The binder covers a patch of helices and loops on nucleoside diphosphate kinase from Megamimivirinae, where a largely nonpolar loop lies among arginines and other polar residues. The binder is an antibody Fv, numbered sequentially along each chain.

Target: MQRTLVLIKPDAFERSLVAEIMGRIEKKNFKIVSMKFWSKAPRNLIEQHYKEHSEQSYFNDNCDFMVSGPIISIVYEGTDAISKIRRLQGNILTPGTIRGDLANDIRENLIHASDSEDSAVDEISIWFPETKMETDN

Starting design: VH: EVQLVQSGAEVKKPGSSVKVSCKASGYFGKYAYLHWVRQAPGQGLEWIGEIESEYGDINYNQKFKDRATLTVDKSTSTAYMELSSLRSEDTAVYYCARLVDEDERRSIEEIWGQGTLVTVSS VL: DIQMTQSPSSVSASVGDRVTITCKASQGISKSAAWYQQKPGKSPKLLIYAGSNLQSGVPSRFSDSGSGTDFTLTISSLQPEDFATYFCQQLFGVPTTFGGGTKVEIK

Modelled complex:
């Protein structure tokens, strides 16, 4: 069993796509382990999430977008969850994926999913620092 | 830079099969999707389907589902499109295309193969 | 399947002309459209995707507009390298489908 971090982005709320996105993931038999609603995410958490991009020209725009409205952070669990949910996220030019079917823009693209085991561990620790204590018993 | 090189032109008889290859000059890329599109002479483009390069998840155009088979051989960085039960209307140039969304970088990489002419004639 | 009806099928134009190509979807597709350029004997090249996102390396004279069913590609000042065939594509439904193409040729 593998865990991954998903963020439902502010544009999904604006366009009323939250239930559709979560429903697509649930239909692939991934279970929610933890979930938080953020009416406005703290900018410091967003900046930690994007820290690998901190020197890029688009960094501030990404952070500005992510604090522009509500988000949901979710830990999903299932077999090969990182790769399977990342593939389901897809891209705007690939029909049958969340982004291909539903996204209007490459910058405002509905969903984030962790892209590796290392990033999943790091991102879960940012958004769910308490989960480590629960799993370690 | 990734380049896609397709197999050469083929002439086929009705009822036979064709297998077109699409070789990447390097690694396809993590979570890359490989699309197959065809273009009949003097006509527009028609999407056949897509295959994810690492795990092989496939989405077919329903029109081709019974006749098309998409595969990837990761060891050779080569994608394949096989079309069976060929008809004269299957005469077309067949393209592969690699699409990668660089998450959080606000960019899409898009690379096409050169195309493979498949001619079906009796 | 969602059909993309593209018009005109061809247009004759001179360098410097403004060229407008339209695409009409058989149902609403939000902003889920793309535009491609194809020169004779070459593979297609992505110009614009998801409404108004210009692909890297594509000149700013290319733009699009539209949402729902009606989409327009505009070349604001035609250049010699722009003589080609142009296709729209919808990405809203499966299968993704393309318009019939518009050939832009020298007047």
């Amino acid at each position: 069993m593998q865990r991954t971090l998903v963020l439902i982005k502010p544009d999904a709320f604006e366009r009323s796509l939250v239930a559709e996105i979560m429903g697509r993931i649930e239909k692939k038999n991934f279970k929610i382990v933890s979930m938080k609603f953020w009416s406005k995410a703290p900018r410091n958490l967003i900046e930690q999430h994007y820290k690998e991009h901190s020197e890029q020209s688009y960094f501030n725009d990404n952070c500005d977008f992510m604090v522009s409205g509500p988000i949901i952070s979710i830990v999903y669990e299932g077999t090969d969850a990182i790769s399977k949910i990342r593939r389901l996220q897809g891209n705007i030019l690939t029909p049958g994926t969340i982004r291909g079917d539903l996204a209007n823009d490459i910058r405002e693209n509905l969903i984030h999913a962790s892209d590796s085991e290392d990033s999943a561990v790091d991102e879960i620790s940012i958004w769910f620092p308490e989960t480590k204590m629960e799993t370690d018993n | 830079e990734v380049q896609l090189v397709q197999s050469g032109a083929e002439v086929k008889k009705p009822g036979s099969s064709v297998k077109v290859s699409c070789k990447a000059s390097g690694y396809f890329g993590k979570y890359a999707y490989l699309h197959w599109v065809r273009q009949a002479p003097g006509q527009g483009l028609e999407w056949i389907g897509e295959i994810e390069s690492e795990y092989g998840d496939i989405n077919y155009n329903q029109k081709f589902k019974d006749r098309a088979t998409l595969t990837v051989d990761k060891s050779t960085s080569t994608a394949y499109m096989e079309l069976s039960s060929l008809r004269s209307e299957d005469t077309a140039v067949y393209y592969c295309a690699r699409l990668v969304d660089e998450d959080e970088r606000r960019s899409i990489e898009e690379i096409w193969g050169q195309g493979t002419l498949v001619t079906v004639s009796s | 399947d969602i059909q993309m009806t593209q018009s005109p099928s061809s247009v004759s134009a001179s360098v410097g002309d403004r060229v407008t190509i339209t695409c009409k979807a058989s149902q609403g597709i939000s902003k889920s459209a793309a535009w491609y350029q194809q020169k004779p004997g070459k593979s297609p090249k992505l110009l614009i995707y998801a409404g108004s996102n210009l692909q890297s390396g594509v000149p700013s004279r290319f733009s699009d507009s539209g949402s729902g069913t009606d989409f327009t590609l505009t070349i604001s000042s035609l250049q010699p390298e722009d003589f080609a065939t142009y296709f729209c594509q919808q990405l809203f439904g499966v299968p993704t489908t393309f318009g019939g193409g518009t050939k832009v040729e020298i007047k």

Every structure and outcome here is a computed view of the interface, not a laboratory measurement. The starting design is the first running best.

Problem: What does heavy-chain Y33N do together with light-chain V94Q?

Solution: The pair is predicted to be deleterious. Heavy-chain Y33 in CDR-H1 hydrogen-bonds to the target's R87 backbone and rests against its T94 and T97, whereas asparagine only grazes R87. Light-chain Q94 still meets target P95, so the lost tyrosine is the likelier cause.

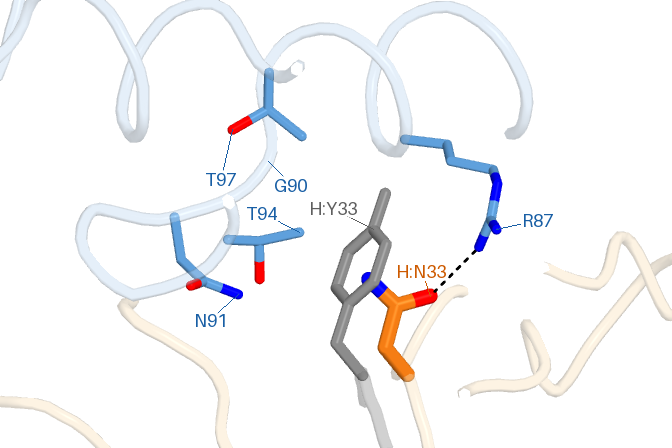
Heavy-chain Y33N is shown near target R87, T94 and T97, with the old side chain gray, the new orange and target residues blue. These views use one predicted model apiece and draw its polar contacts as dashes; only those that persist from model to model count as bonds in the text.

Problem: How does heavy-chain E52I fare with light-chain S30R/L91Y/V94G?

Solution: These mutations are predicted to destabilize the complex. Light-chain Y91 adds contact with target I92, but light-chain G94 nearly loses target P95. Light-chain R30 trades target N104 for backbone hydrogen bonds, approaching the like-charged target R15. No single cause is isolated.

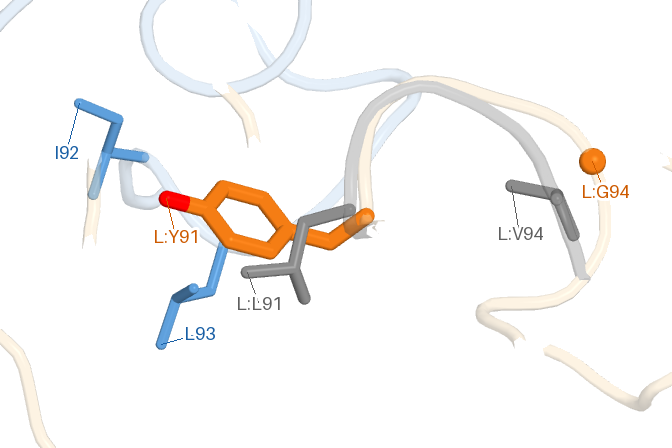
Light-chain L91Y/V94G appears with target I92 and L93.

Problem: What follows from heavy-chain Y31W/Y33L?

Solution: A deleterious effect is predicted. Tryptophan preserves the contacts with target S83, R86 and D115. Leucine keeps target T94 but loses T97 and the R87 backbone bond, making it the stronger suspect.

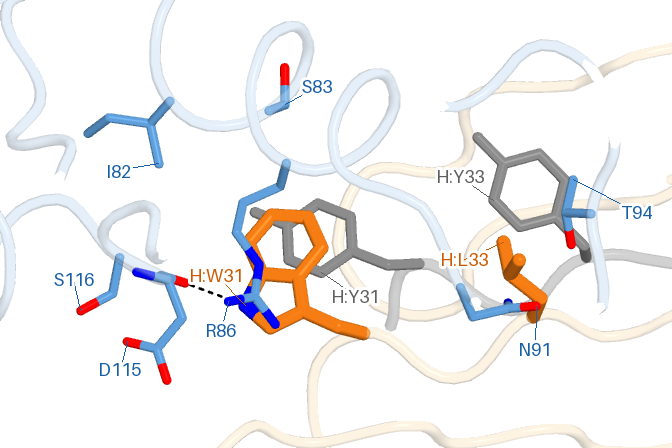
Heavy-chain Y31W/Y33L is drawn with target S83, R86, T94 and D115.

Problem: What does heavy-chain D103H do in CDR-H3?

Solution: It is predicted to be neutral. Salt bridges to target R86 and R99 give way to hydrogen bonding and packing with R99, suggesting that the negative charge is dispensable.

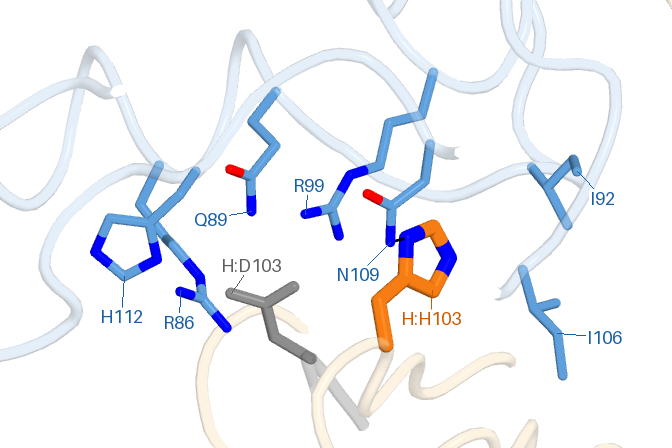
Heavy-chain D103H is shown with target R86 and R99.

Problem: How does heavy-chain Y33M compare with the running best?

Solution: Methionine is predicted to destabilize the complex. It only brushes target N91 and T94, and the bond to target R87 disappears. A flexible chain apparently cannot replace tyrosine's flat ring and hydroxyl.

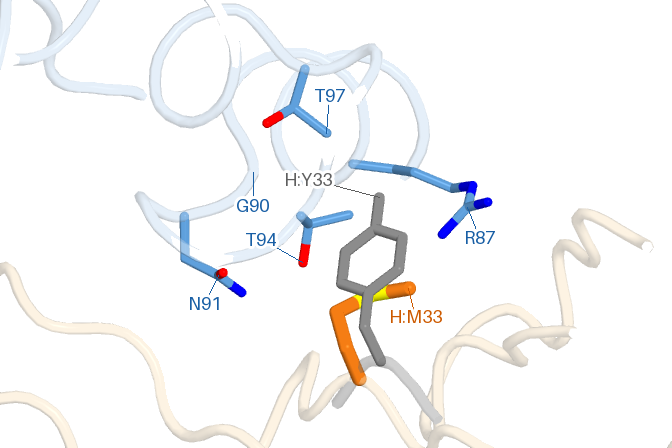
Heavy-chain Y33M appears with target R87, N91 and T94.

Problem: What happens with light-chain Y49W?

Solution: Predicted stability is essentially unchanged. Either ring at this framework position lies against target I92 and I106, so an aromatic face seems sufficient.

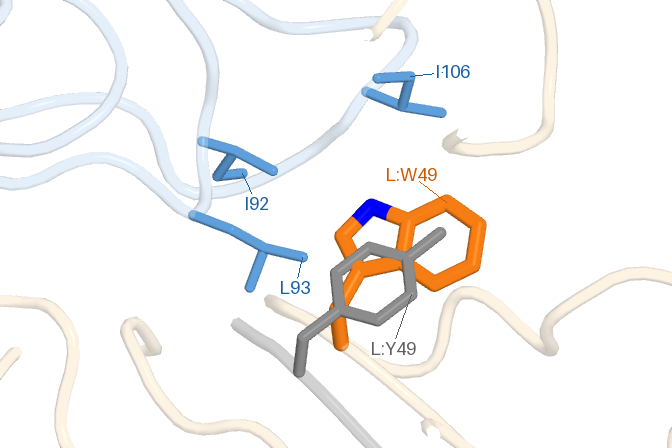
Light-chain Y49W is drawn with target I92, L93 and I106.

Problem: What is the effect of heavy-chain H35V/Y55E/R105V/I108M?

Solution: The set is predicted to destabilize the complex severely. In order, the original residues contact target T94, S83 and R87, Y58, and L93 and I106. This design cannot be placed reliably on the target, so its contacts are unknown.

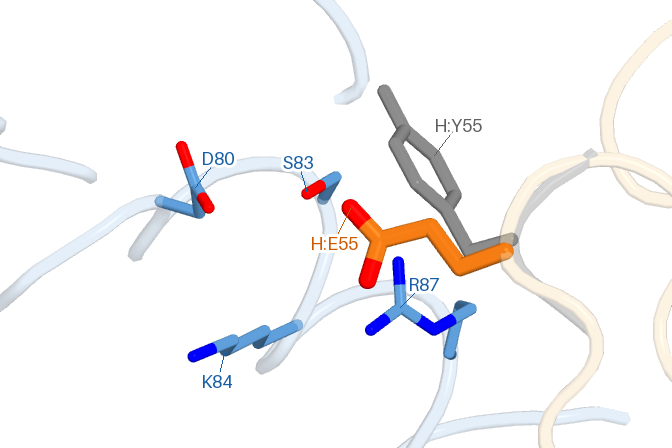
Heavy-chain Y55E is overlaid on the earlier pose near target S83 and R87.

Problem: How does heavy-chain D57Y/D103S fare with light-chain S30T/V94W?

Solution: The combination is predicted to be deleterious. Heavy-chain Y57 exchanges a salt bridge to target R87 for contacts with target D80 and K84. Heavy-chain S103 and light-chain T30 have no lasting partners, and light-chain W94 only skims target R87 and P95. Any of these losses could contribute.

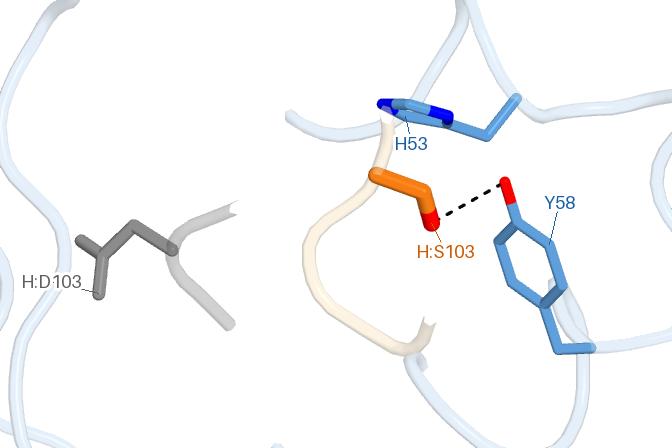
Heavy-chain D103S appears with target H53 and Y58, the old binder overlaid on the new pose.

Problem: What does light-chain T96A do in CDR-L3?

Solution: It is predicted to be beneficial and joins the running best. Alanine, like threonine, sits against target P95, and a small nonpolar group may suit the proline ring better. Elsewhere, light-chain N53 gains a hydrogen bond to the target's N104 backbone, while heavy-chain E50 and N59 lose contact with target P95.

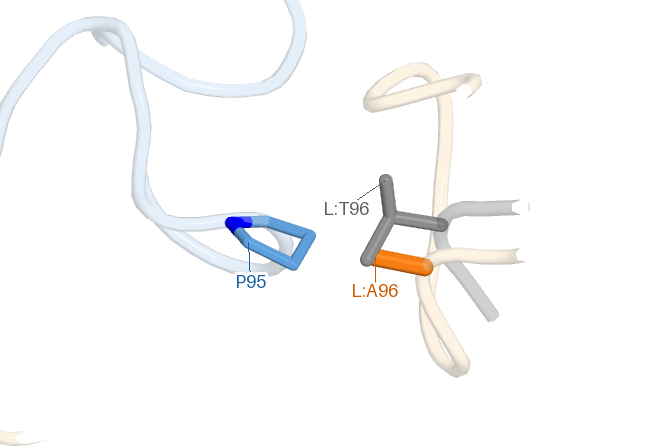
Light-chain T96A is shown beside target P95.

Problem: What follows from heavy-chain A32V/E54Y with light-chain G51A/Q55A?

Solution: Together they are predicted to stabilize the complex, and all carry forward. None of these positions contacts the target consistently, before or after. Light-chain L91 gains target P95 while heavy-chain hydrogen bonds to target D115 vanish, so the contacts leave the gain largely unexplained.

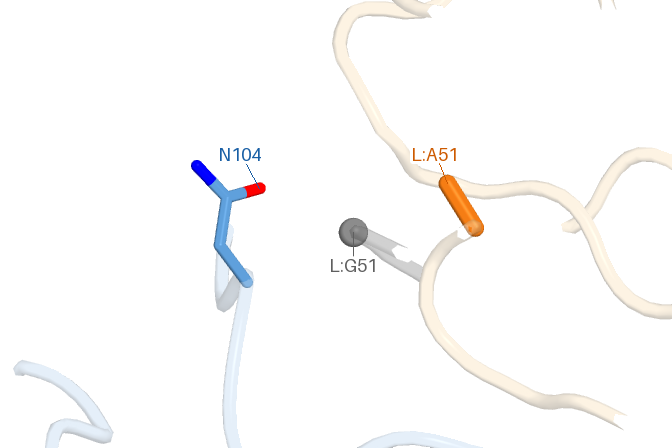
Light-chain G51A is drawn with target N104.

Problem: How does heavy-chain Y33F/Y55F/R105L fare with light-chain V94K?

Solution: The mutations are predicted to be strongly deleterious, leaving no dependable model of the complex. They remove tyrosine hydroxyls near target R87, replace the arginine against target Y58 and put a charge where valine meets target P95. Their individual effects cannot be separated.

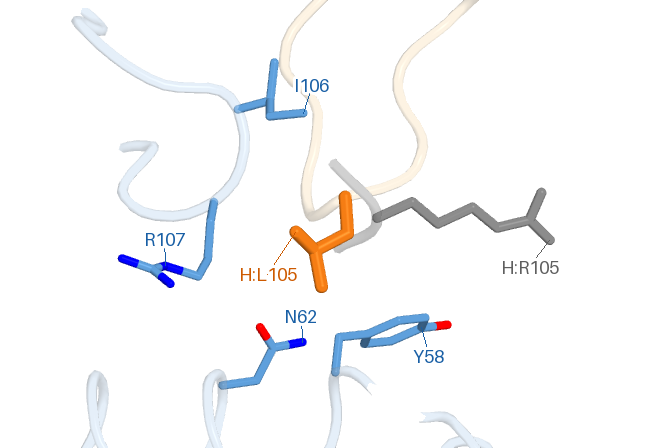
Heavy-chain R105L is overlaid on the earlier pose near target Y58 and R107.

Problem: What happens with heavy-chain H35T/L99N/I108M and light-chain S30Q?

Solution: This design is predicted to form a less stable complex. Heavy-chain T35 loses histidine's hydrogen bond and packing with target T94, while heavy-chain M108 retains target L93 and I106. New hydrogen bonds, from heavy-chain N99 to target N91 and T94 and from light-chain Q30 to target R15, apparently do not compensate.

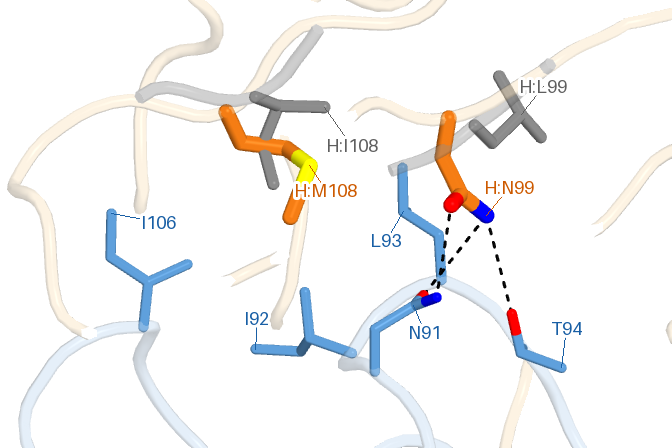
Heavy-chain L99N/I108M appears with target N91, L93, T94 and I106.

Problem: What does heavy-chain S107F do?

Solution: The prediction is neutral. Serine and phenylalanine alike only graze target I106, so the larger ring seems to find little to grip from this CDR-H3 position.

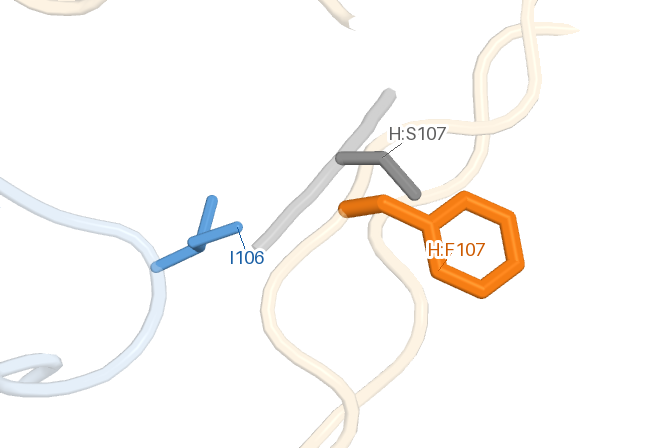
Heavy-chain S107F is shown with target I106.

Problem: What is the effect of heavy-chain E104T with light-chain I29T?

Solution: The pair is predicted to be beneficial and enters the running best. Heavy-chain E104 lies against target Y50, whereas its replacement only brushes target Y58. Light-chain residue 29 has no lasting target contact in either form. The benefit may be indirect, as heavy-chain L99 gains target N91, heavy-chain E110 gains target L93, and the light-chain S30 backbone bonds to target R15.

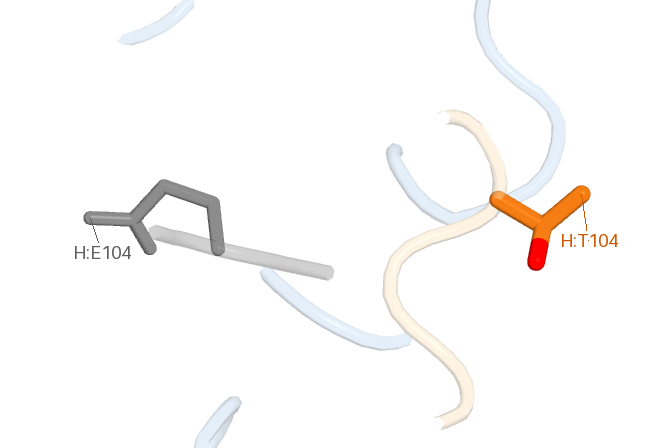
Heavy-chain E104T is shown with the old binder overlaid on the new pose and no target residue near enough to draw.

Problem: How does light-chain K31Y/G93K compare with the running best?

Solution: It is predicted to destabilize the complex greatly. In the running best, light-chain K31 hydrogen-bonds to the backbone of target I92, R99, G100 and A103, and the light-chain G93 backbone bonds to target D101. These bonds vanish, tyrosine settles against target N104 and D105, and the binder shifts. Lysine's amine probably suits that cluster of carbonyls, though losing glycine may also matter.

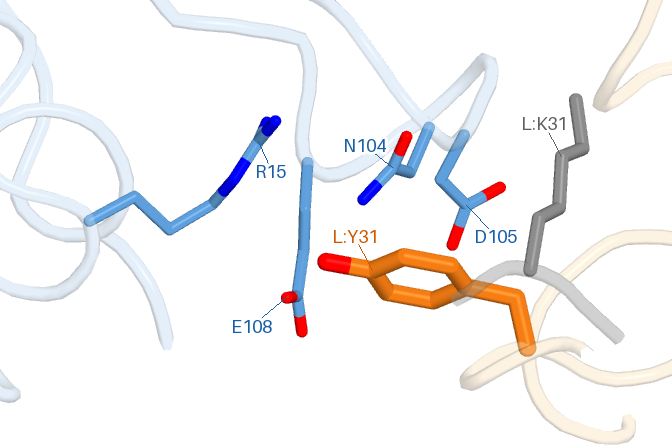
Light-chain K31Y appears with target N104 and D105, the old binder overlaid on the new pose.

Problem: What happens with heavy-chain Y33T?

Solution: Threonine is predicted to be highly deleterious, and the binder's placement becomes uncertain. The side chain is probably too short to cover target T94 and reach the target's R87 backbone as tyrosine does.

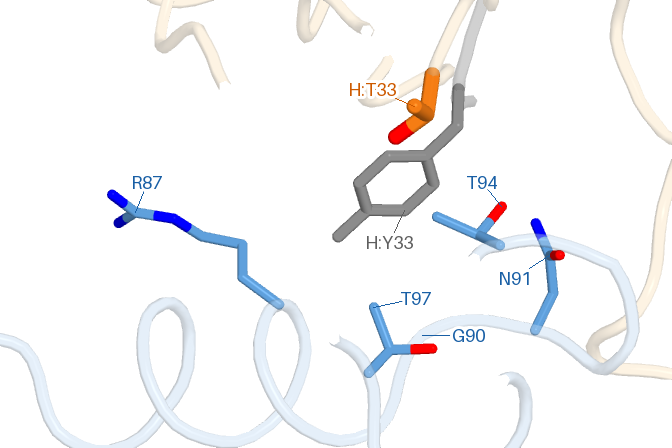
Heavy-chain Y33T is overlaid on the earlier pose near target R87 and T94.

Problem: What follows from heavy-chain E50I/R106Q?

Solution: A large destabilization is predicted. Glutamine removes a positive charge near target R107, but isoleucine meets target L93 instead of T94 and P95. The binder moves, and heavy-chain H35 and W47 lose packing on that loop, which may outweigh any relief of repulsion.

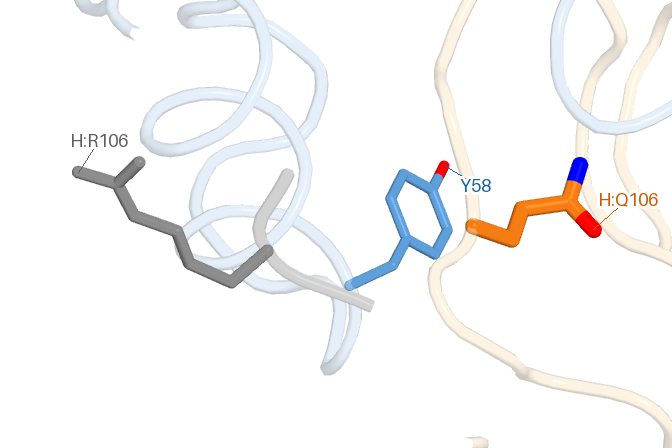
Heavy-chain R106Q appears with target Y58, the old binder overlaid on the new pose.

The best design overall carries heavy-chain A32V/E54Y/E104T and light-chain I29T/G51A/Q55A/T96A, and is predicted to form a far more stable complex than the starting design.

Final design: VH: EVQLVQSGAEVKKPGSSVKVSCKASGYFGKYVYLHWVRQAPGQGLEWIGEIESYYGDINYNQKFKDRATLTVDKSTSTAYMELSSLRSEDTAVYYCARLVDEDTRRSIEEIWGQGTLVTVSS VL: DIQMTQSPSSVSASVGDRVTITCKASQGTSKSAAWYQQKPGKSPKLLIYAASNLASGVPSRFSDSGSGTDFTLTISSLQPEDFATYFCQQLFGVPATFGGGTKVEIK

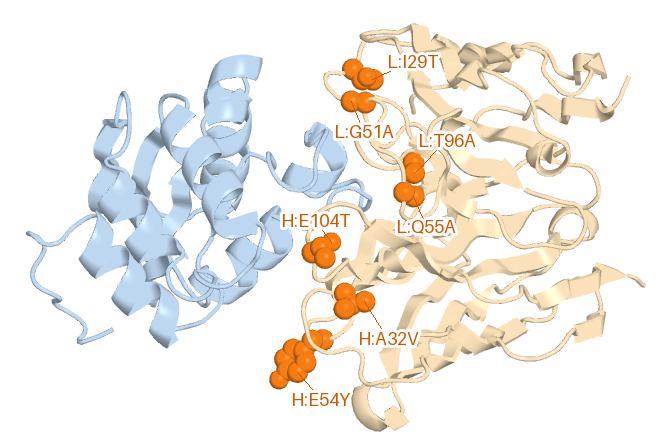
The whole final complex has the target pale blue, the binder pale orange and side chains that differ from the start as orange spheres.

The predictions favor a binder that encloses the target's I92 to P95 loop. Nonpolar heavy-chain L99 and I108 and light-chain L91 cover target L93, while an aromatic residue at light-chain 49 covers target I92 and I106. Heavy-chain W47 and E50 and light-chain V94 meet target P95, with alanine preferred to threonine at nearby light-chain 96.

Among polar contacts, the clearest preference is for tyrosine at heavy-chain 33, spanning target T94 and the R87 backbone. Combined mutations also suggest keeping heavy-chain H35 for target T94, heavy-chain D57 for target R87, and light-chain K31 and G93 for the target's R99 to A103 stretch.

The predictions argue against replacing heavy-chain Y33, disturbing the light-chain K31 hydrogen bonds or giving up packing on target T94 and P95. Extra bulk at heavy-chain 107 or light-chain 49 brings no predicted benefit.